User: The target is a protease inhibitor I9 family protein from Bacillaceae.

Target sequence: MPTIYVDPLITMNTNEEITLIIHFRTLPAHAAVAIAKSSGYSLSQEKAEQEVEASHLRFRRDVQRFLSEVGIPFKINHIYKTVFNGVSLSIQGNKIPVLLQSPEIAAIYANKEFKINPPYLQY

Starting nanobody, numbered sequentially: QVQLVESGGGSVQAGGSLRLSCVASGDTSSIYLMGWFRQAPGKEREGVAALLVETSVTYYADSVKGRFTVSLDNAKNTVYLQMNSLKPEDTALYYCAASREYPSYGLPEKDADYWGQGTQVTVSA

Predicted complex (target, then binder):
Amino acid sequence: MPTIYVDPLITMNTNEEITLIIHFRTLPAHAAVAIAKSSGYSLSQEKAEQEVEASHLRFRRDVQRFLSEVGIPFKINHIYKTVFNGVSLSIQGNKIPVLLQSPEIAAIYANKEFKINPPYLQY
Amino acid sequence: QVQLVESGGGSVQAGGSLRLSCVASGDTSSIYLMGWFRQAPGKEREGVAALLVETSVTYYADSVKGRFTVSLDNAKNTVYLQMNSLKPEDTALYYCAASREYPSYGLPEKDADYWGQGTQVTVSA
Repeated sequence: MPTIYVDPLITMNTNEEITLIIHFRTLPAHAAVAIAKSSGYSLSQEKAEQEVEASHLRFRRDVQRFLSEVGIPFKINHIYKTVFNGVSLSIQGNKIPVLLQSPEIAAIYANKEFKINPPYLQY
Repeated sequence: QVQLVESGGGSVQAGGSLRLSCVASGDTSSIYLMGWFRQAPGKEREGVAALLVETSVTYYADSVKGRFTVSLDNAKNTVYLQMNSLKPEDTALYYCAASREYPSYGLPEKDADYWGQGTQVTVSA
């Protein structure tokens, strides 16, 4: 089974709503084209974009199956397809383990607000 | 486990065509990508063509692009390689391979989890 990276800052022992940044295992189109080429294959940008679209359809089917059909509320806030492939999604913290059943999820991160002095600059 | 059985190899004159078939059986629900490799005598095994099972997106090595077509018949769990405009350089043992790696971009040999025994293709000048 593929391993999912879970940002340690995510608190799952809560009924509060948590906003996640979810990275899909399907890469954005430019990365897919580059990786295919490094493996000895040609892949058109258009075909790679079709796979990105398919990954979002698979993810929406997963959340329908695992969340909607059992009455777990969630909201997809943003869709990302270029720098990384994934979504921003809000869900109760204690329901995150149910969400992680989706095979499309590679990693989840906390949606941290960057300010003028972000945490990685604090010594 | 998954078993892959190739067929359709043979001898043909340059410029001719052959269609290879690969039937998958067993626990095929875990297969993300299927494809074809070939190995000519004295050469490294190389990827030829691959196909994503769910979406039918196809990948081709540059040496075969435009001449070979990979396709899938889901009802028969069978992947095909239609080889047209064959050249003596296409002479090789052709292998079917399958991968559970998700996602995969083409089919690198290191990602192939299952292999057939191969079918010989010989192209005479």

Advisor: All structures and binding changes here are computed predictions, not lab measurements.

User: Where does T28I land relative to the starting design?

Advisor: On par, by prediction. The model cannot place the binder reliably with either Thr28 or Ile28 in CDR1, so there are no contacts to compare. Thr28 stays.

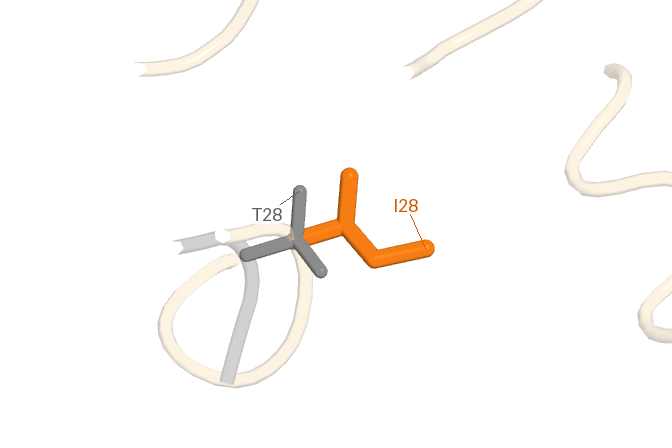
The binder's T28I swap, with no target residue near enough to draw; close-ups show old side chains in gray, new ones in orange and target residues in blue. The close-ups each come from a single predicted structure, whose polar contacts are dashed; the description keeps to bonds found in a majority of the models.

User: Tell me whether E54S affects binding.

Advisor: It seems to: predicted binding weakens. The swap removes a negative charge from CDR2, but both placements are uncertain, so contacts cannot say why. Glu54 stays.

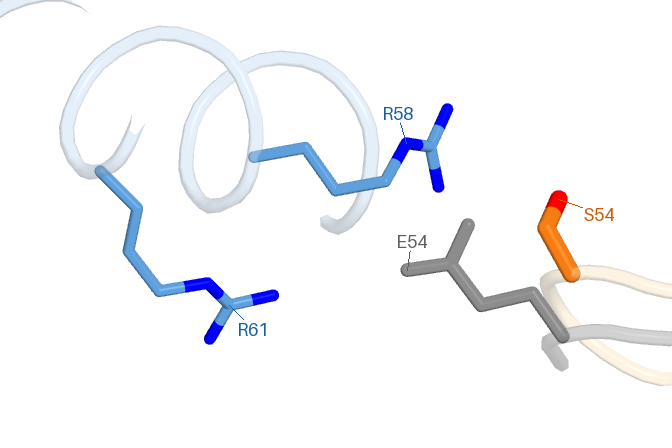
E54S with the target's Arg58 and Arg61.

User: Is P103E a gain or a loss?

Advisor: A predicted loss. A flexible, charged residue replaces rigid proline in CDR3, again with no dependable pose to interpret. The starting design remains the best design so far.

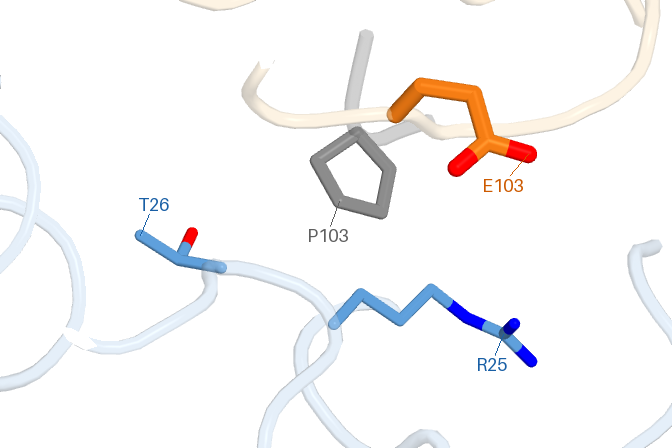
P103E with the target's Arg25 and Thr26.

User: Does V53T tend to improve or spoil binding?

Advisor: It improves predicted binding and is carried forward. The binder now settles into a credible pose, yet Thr53 in CDR2 makes no consistent target contact. Its added hydroxyl may act indirectly, through the loop's shape.

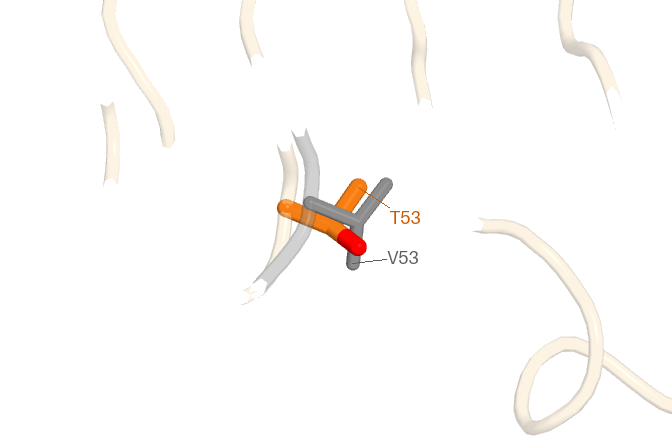
V53T, with no target residue near enough to draw.

User: If the best design so far acquires G106V and L107F, which way does binding move?

Advisor: Sharply downward in the prediction, so both are dropped. In CDR3, Gly106 grazes the target's Tyr41, and the Leu107 backbone hydrogen-bonds to it. With the swaps, no reliable pose remains. Added bulk may disturb this stretch, though either swap could be responsible.

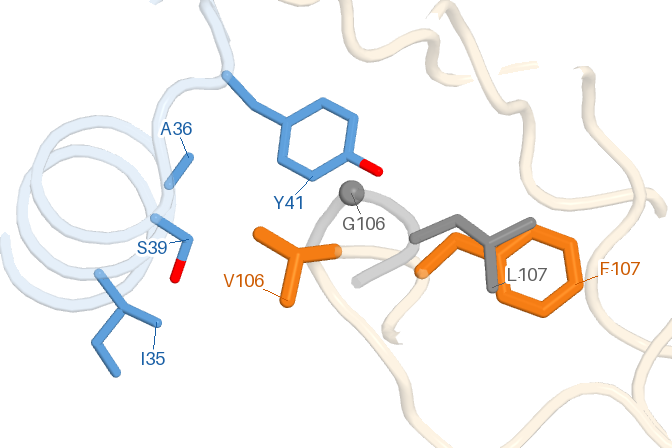
G106V and L107F with the target's Ile35, Ala36, Ser39 and Tyr41.

User: With P103S and S104N, does the binder hold on as well as before?

Advisor: Yes, and far better in the model, so both are kept. In CDR3, Pro103 rests against the target's Arg25, while Ser103 has no lasting contact. Position 104 goes the other way: serine has no stable partner, but asparagine packs against the target's Thr26 and Leu27 and hydrogen-bonds to the Leu27 backbone. Its longer reach plausibly helps, though the swaps share the credit.

Elsewhere, the binder's Ala50, Thr58 and Lys65 pick up the target's Tyr41, Lys47 and Ser42, respectively, while its Leu52 and Thr55 let go of the target's Glu51.

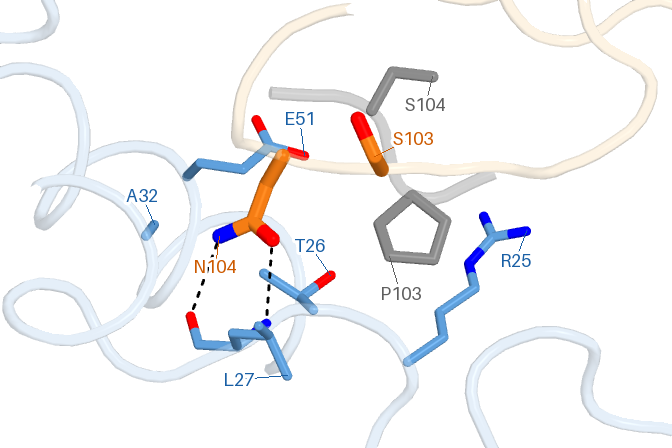
P103S and S104N with the target's Arg25, Thr26, Leu27, Ala32 and Glu51.

User: Where does P108S land against the best design so far?

Advisor: Below it, by prediction. Pro108 in CDR3 packs against the target's Ser39, which serine only brushes. The ring probably supplies both contact surface and loop stiffness, and it stays.

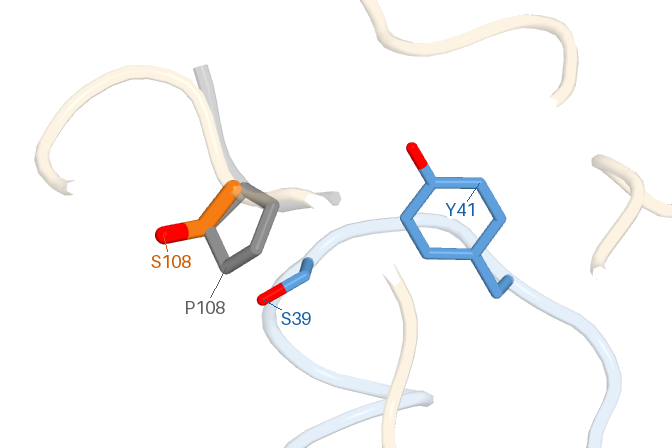
P108S with the target's Ser39 and Tyr41.

User: Tell me whether Y102R affects binding.

Advisor: It seems to: modelled binding weakens. Tyr102 in CDR3 lies against the target's Arg25 and Thr26 and hydrogen-bonds to Thr26 and Glu51. Arginine keeps the Arg25 contact and reaches the target's Pro103 and Glu104, forming a backbone hydrogen bond and a salt bridge. However, it loses tyrosine's hydrogen bonds and brings positive charge near the target's Arg58, which may outweigh those gains. Tyr102 stays.

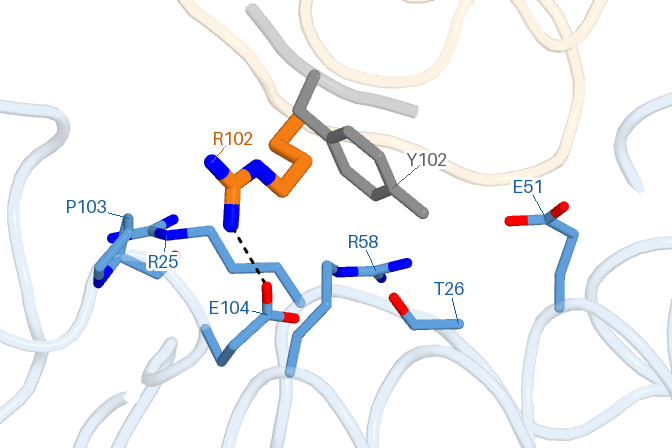
Y102R with the target's Arg25, Thr26, Glu51, Arg58, Pro103 and Glu104.

User: Is Y105W a gain or a loss?

Advisor: A large predicted loss, so it is set aside. Tyr105 in CDR3 covers a hydrophobic patch made of the target's Leu27 and the helix residues Ala32, Ile35 and Ala36. With tryptophan, the binder has no convincing placement, perhaps because the double ring is too large for the patch.

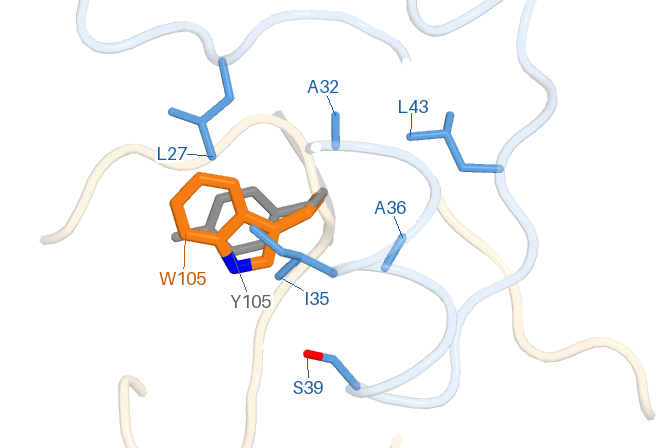
Y105W with the target's Leu27, Ala32, Ile35, Ala36, Ser39 and Leu43.

User: Do Y102T and G106R together improve or spoil binding?

Advisor: They spoil predicted binding badly, leaving the pose uncertain, and neither is kept. Threonine is probably too short to replace tyrosine's bonds to the target's Thr26 and Glu51, and arginine adds bulk where glycine skims the target's Tyr41. Their effects cannot be separated.

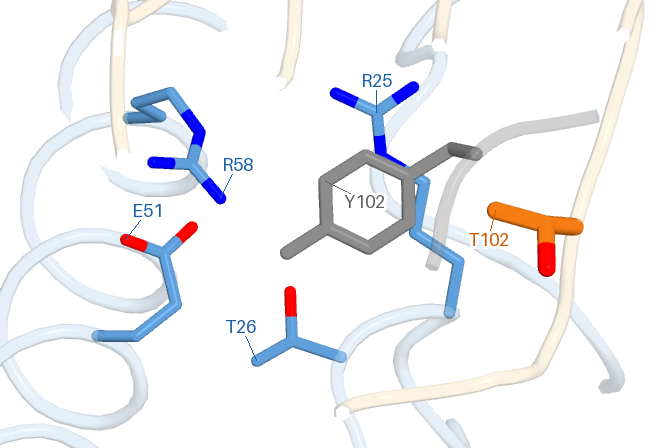
Y102T, overlaid on the earlier design's pose, with the target's Arg25, Thr26, Glu51 and Arg58.

User: If the binder acquires Y59F and Y102D, which way does binding move?

Advisor: Steeply downward in the model, with no trustworthy pose, so both are discarded. Tyr59 in CDR2 packs against the target's Tyr41 and Leu43, and phenylalanine retains the ring. Aspartate removes the ring at 102 and could repel the target's Glu51. That makes it the likelier cause, though this pair cannot prove it.

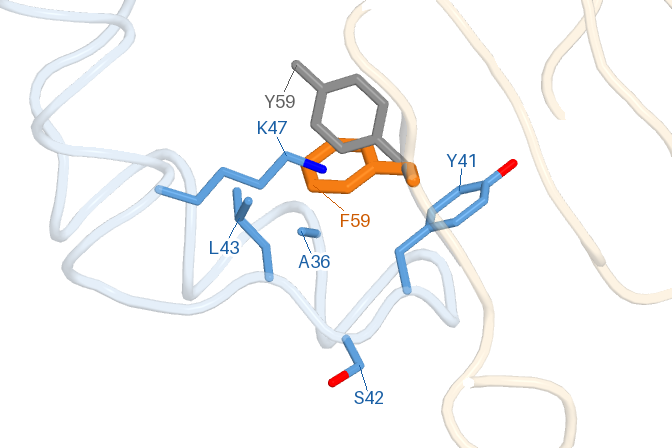
Y59F, overlaid on the earlier design's pose, with the target's Ala36, Tyr41, Ser42, Leu43 and Lys47.

User: With Y105V, does the binder hold on as well as before?

Advisor: Yes, and even better by prediction, making this the best design so far. Valine gives up tyrosine's contact with the target's Leu27 but keeps Ala32, Ile35 and Ala36. Given the tryptophan result, a compact hydrophobic group seems to suit this helix face.

The binder's Tyr32 and Leu52 now pack against the target's Arg25 and Glu51, and its Glu54 forms a salt bridge with the target's Arg58. The binder's Thr58 and Pro108 lose their contacts, and its Lys65 loses a bond to the target's Ser42 backbone. The benefit may partly come from this resettling.

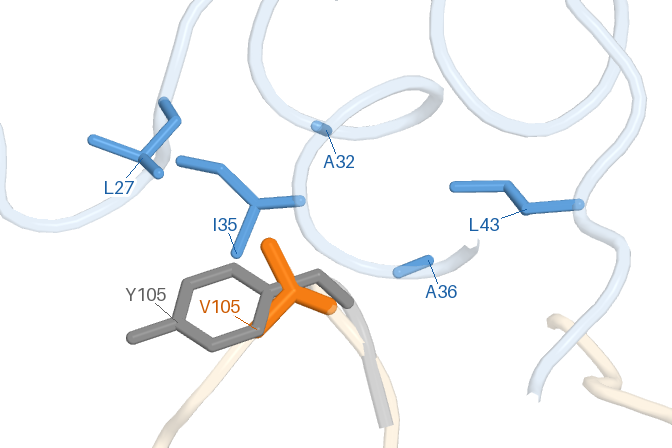
Y105V with the target's Leu27, Ala32, Ile35, Ala36 and Leu43.

User: Where does Y59F alone land against the best design so far?

Advisor: On par in the prediction, so Tyr59 stays. Both rings pack against the target's Tyr41 and Leu43, suggesting the hydroxyl is dispensable. This also points to Y102D in the earlier pair, although that design still had Tyr105.

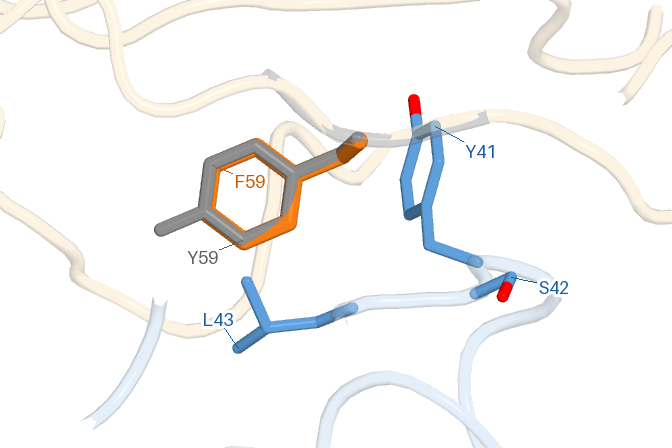
Y59F with the target's Tyr41, Ser42 and Leu43.

User: Tell me whether E54D with V57K affects binding.

Advisor: It seems to: predicted binding weakens greatly, and both are dropped. In CDR2, Glu54 pairs with the target's Arg58, and Val57 packs against the target's Lys47. After the swaps the binder sits differently, with Asp54 just grazing the target's Arg60 and Lys57 finding no steady partner. Aspartate may be too short for the salt bridge, or lysine may be repelled by Lys47.

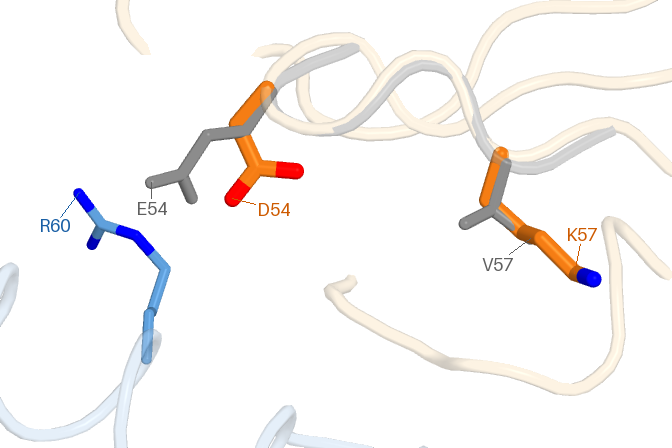
E54D and V57K, with the old binder overlaid on the new pose, and the target's Arg60.

User: Is Y102F a gain or a loss?

Advisor: A large predicted loss, so Tyr102 stays. Phenylalanine still lies against the target's Arg25 and Thr26, but the hydrogen bonds to Thr26, Glu51 and, in this pose, Arg58 disappear. The binder's Glu54 salt bridge and its Tyr32 contact with Arg25 go too, despite some new contacts elsewhere. Only a hydroxyl is removed, so that group appears to anchor this polar cluster.

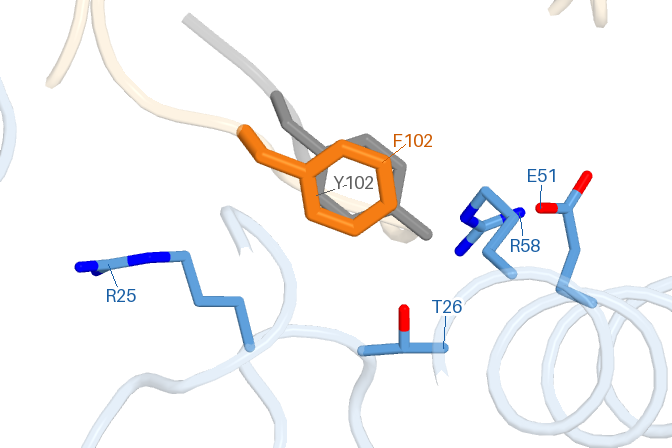
Y102F with the target's Arg25, Thr26, Glu51 and Arg58.

User: Does N104A improve or spoil binding?

Advisor: It spoils modelled binding severely, and the pose becomes unreliable. Alanine has no amide to bond with the target's Leu27 backbone and less surface to lay against Thr26 and Leu27. This supports a real role for Asn104 in the earlier double swap, and it stays.

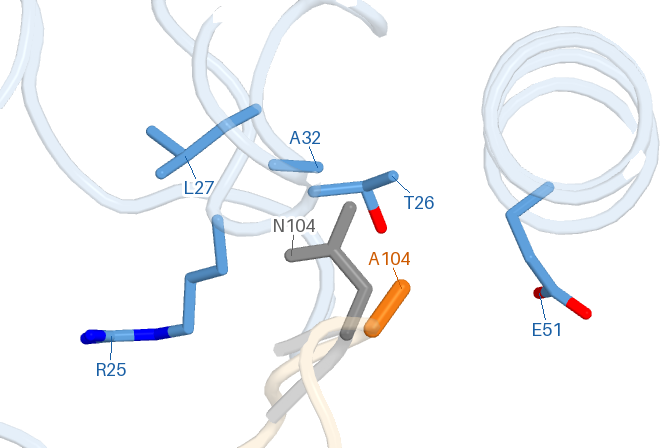
N104A with the target's Arg25, Thr26, Leu27, Ala32 and Glu51.

User: If the binder acquires Y102L and L107I, which way does binding move?

Advisor: Far downward by prediction, without a dependable pose, so neither is kept. Leucine cannot make tyrosine's side-chain bonds to the target's Thr26, Glu51 and Arg58, which may be explanation enough. Branched isoleucine might also disturb the backbone bond to the target's Tyr41, but its share is unknown.

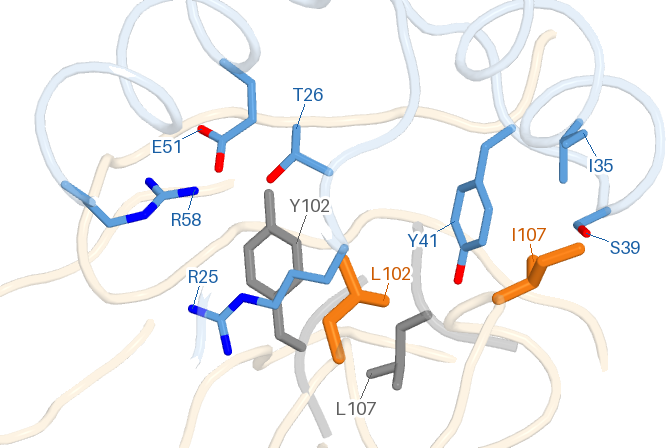
Y102L and L107I, overlaid on the earlier design's pose, with the target's Arg25, Thr26, Ile35, Ser39, Tyr41, Glu51 and Arg58.

User: Which design is best overall, and what does this target want?

Advisor: The best carries V53T, P103S, S104N and Y105V. It is predicted to bind far better than the start, with a confidently modelled interface.

Final sequence: QVQLVESGGGSVQAGGSLRLSCVASGDTSSIYLMGWFRQAPGKEREGVAALLTETSVTYYADSVKGRFTVSLDNAKNTVYLQMNSLKPEDTALYYCAASREYSNVGLPEKDADYWGQGTQVTVSA

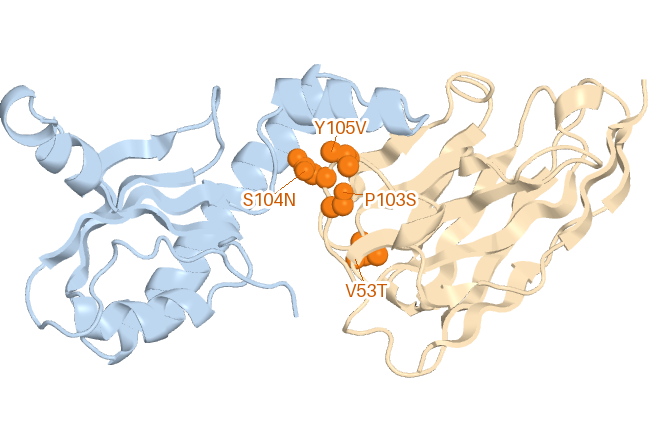
The final complex, with the target in pale blue, the binder in pale orange and side chains changed from the start as orange spheres.

The predictions favor three CDR3 features: Tyr102, whose hydroxyl meets the target's Thr26, Glu51 and Arg58; Asn104, bonding to the target's Leu27 backbone; and compact, hydrophobic Val105 against the target's Ala32, Ile35 and Ala36.

In CDR2, they favor Thr53, apparently indirectly, along with Glu54 opposite the target's Arg58 and Val57 against its Lys47. Either tyrosine or phenylalanine at 59 suits the target's Tyr41 and Leu43. The binder's framework Tyr60 and Lys65 add hydrogen bonds to the target's Ser42.

They disfavor replacing the binder's Tyr102, trimming Asn104, placing tryptophan at 105 or changing Pro108 to serine. Swaps at binder positions 57, 106 and 107 also fare poorly, though only in pairs, so that warning is less certain.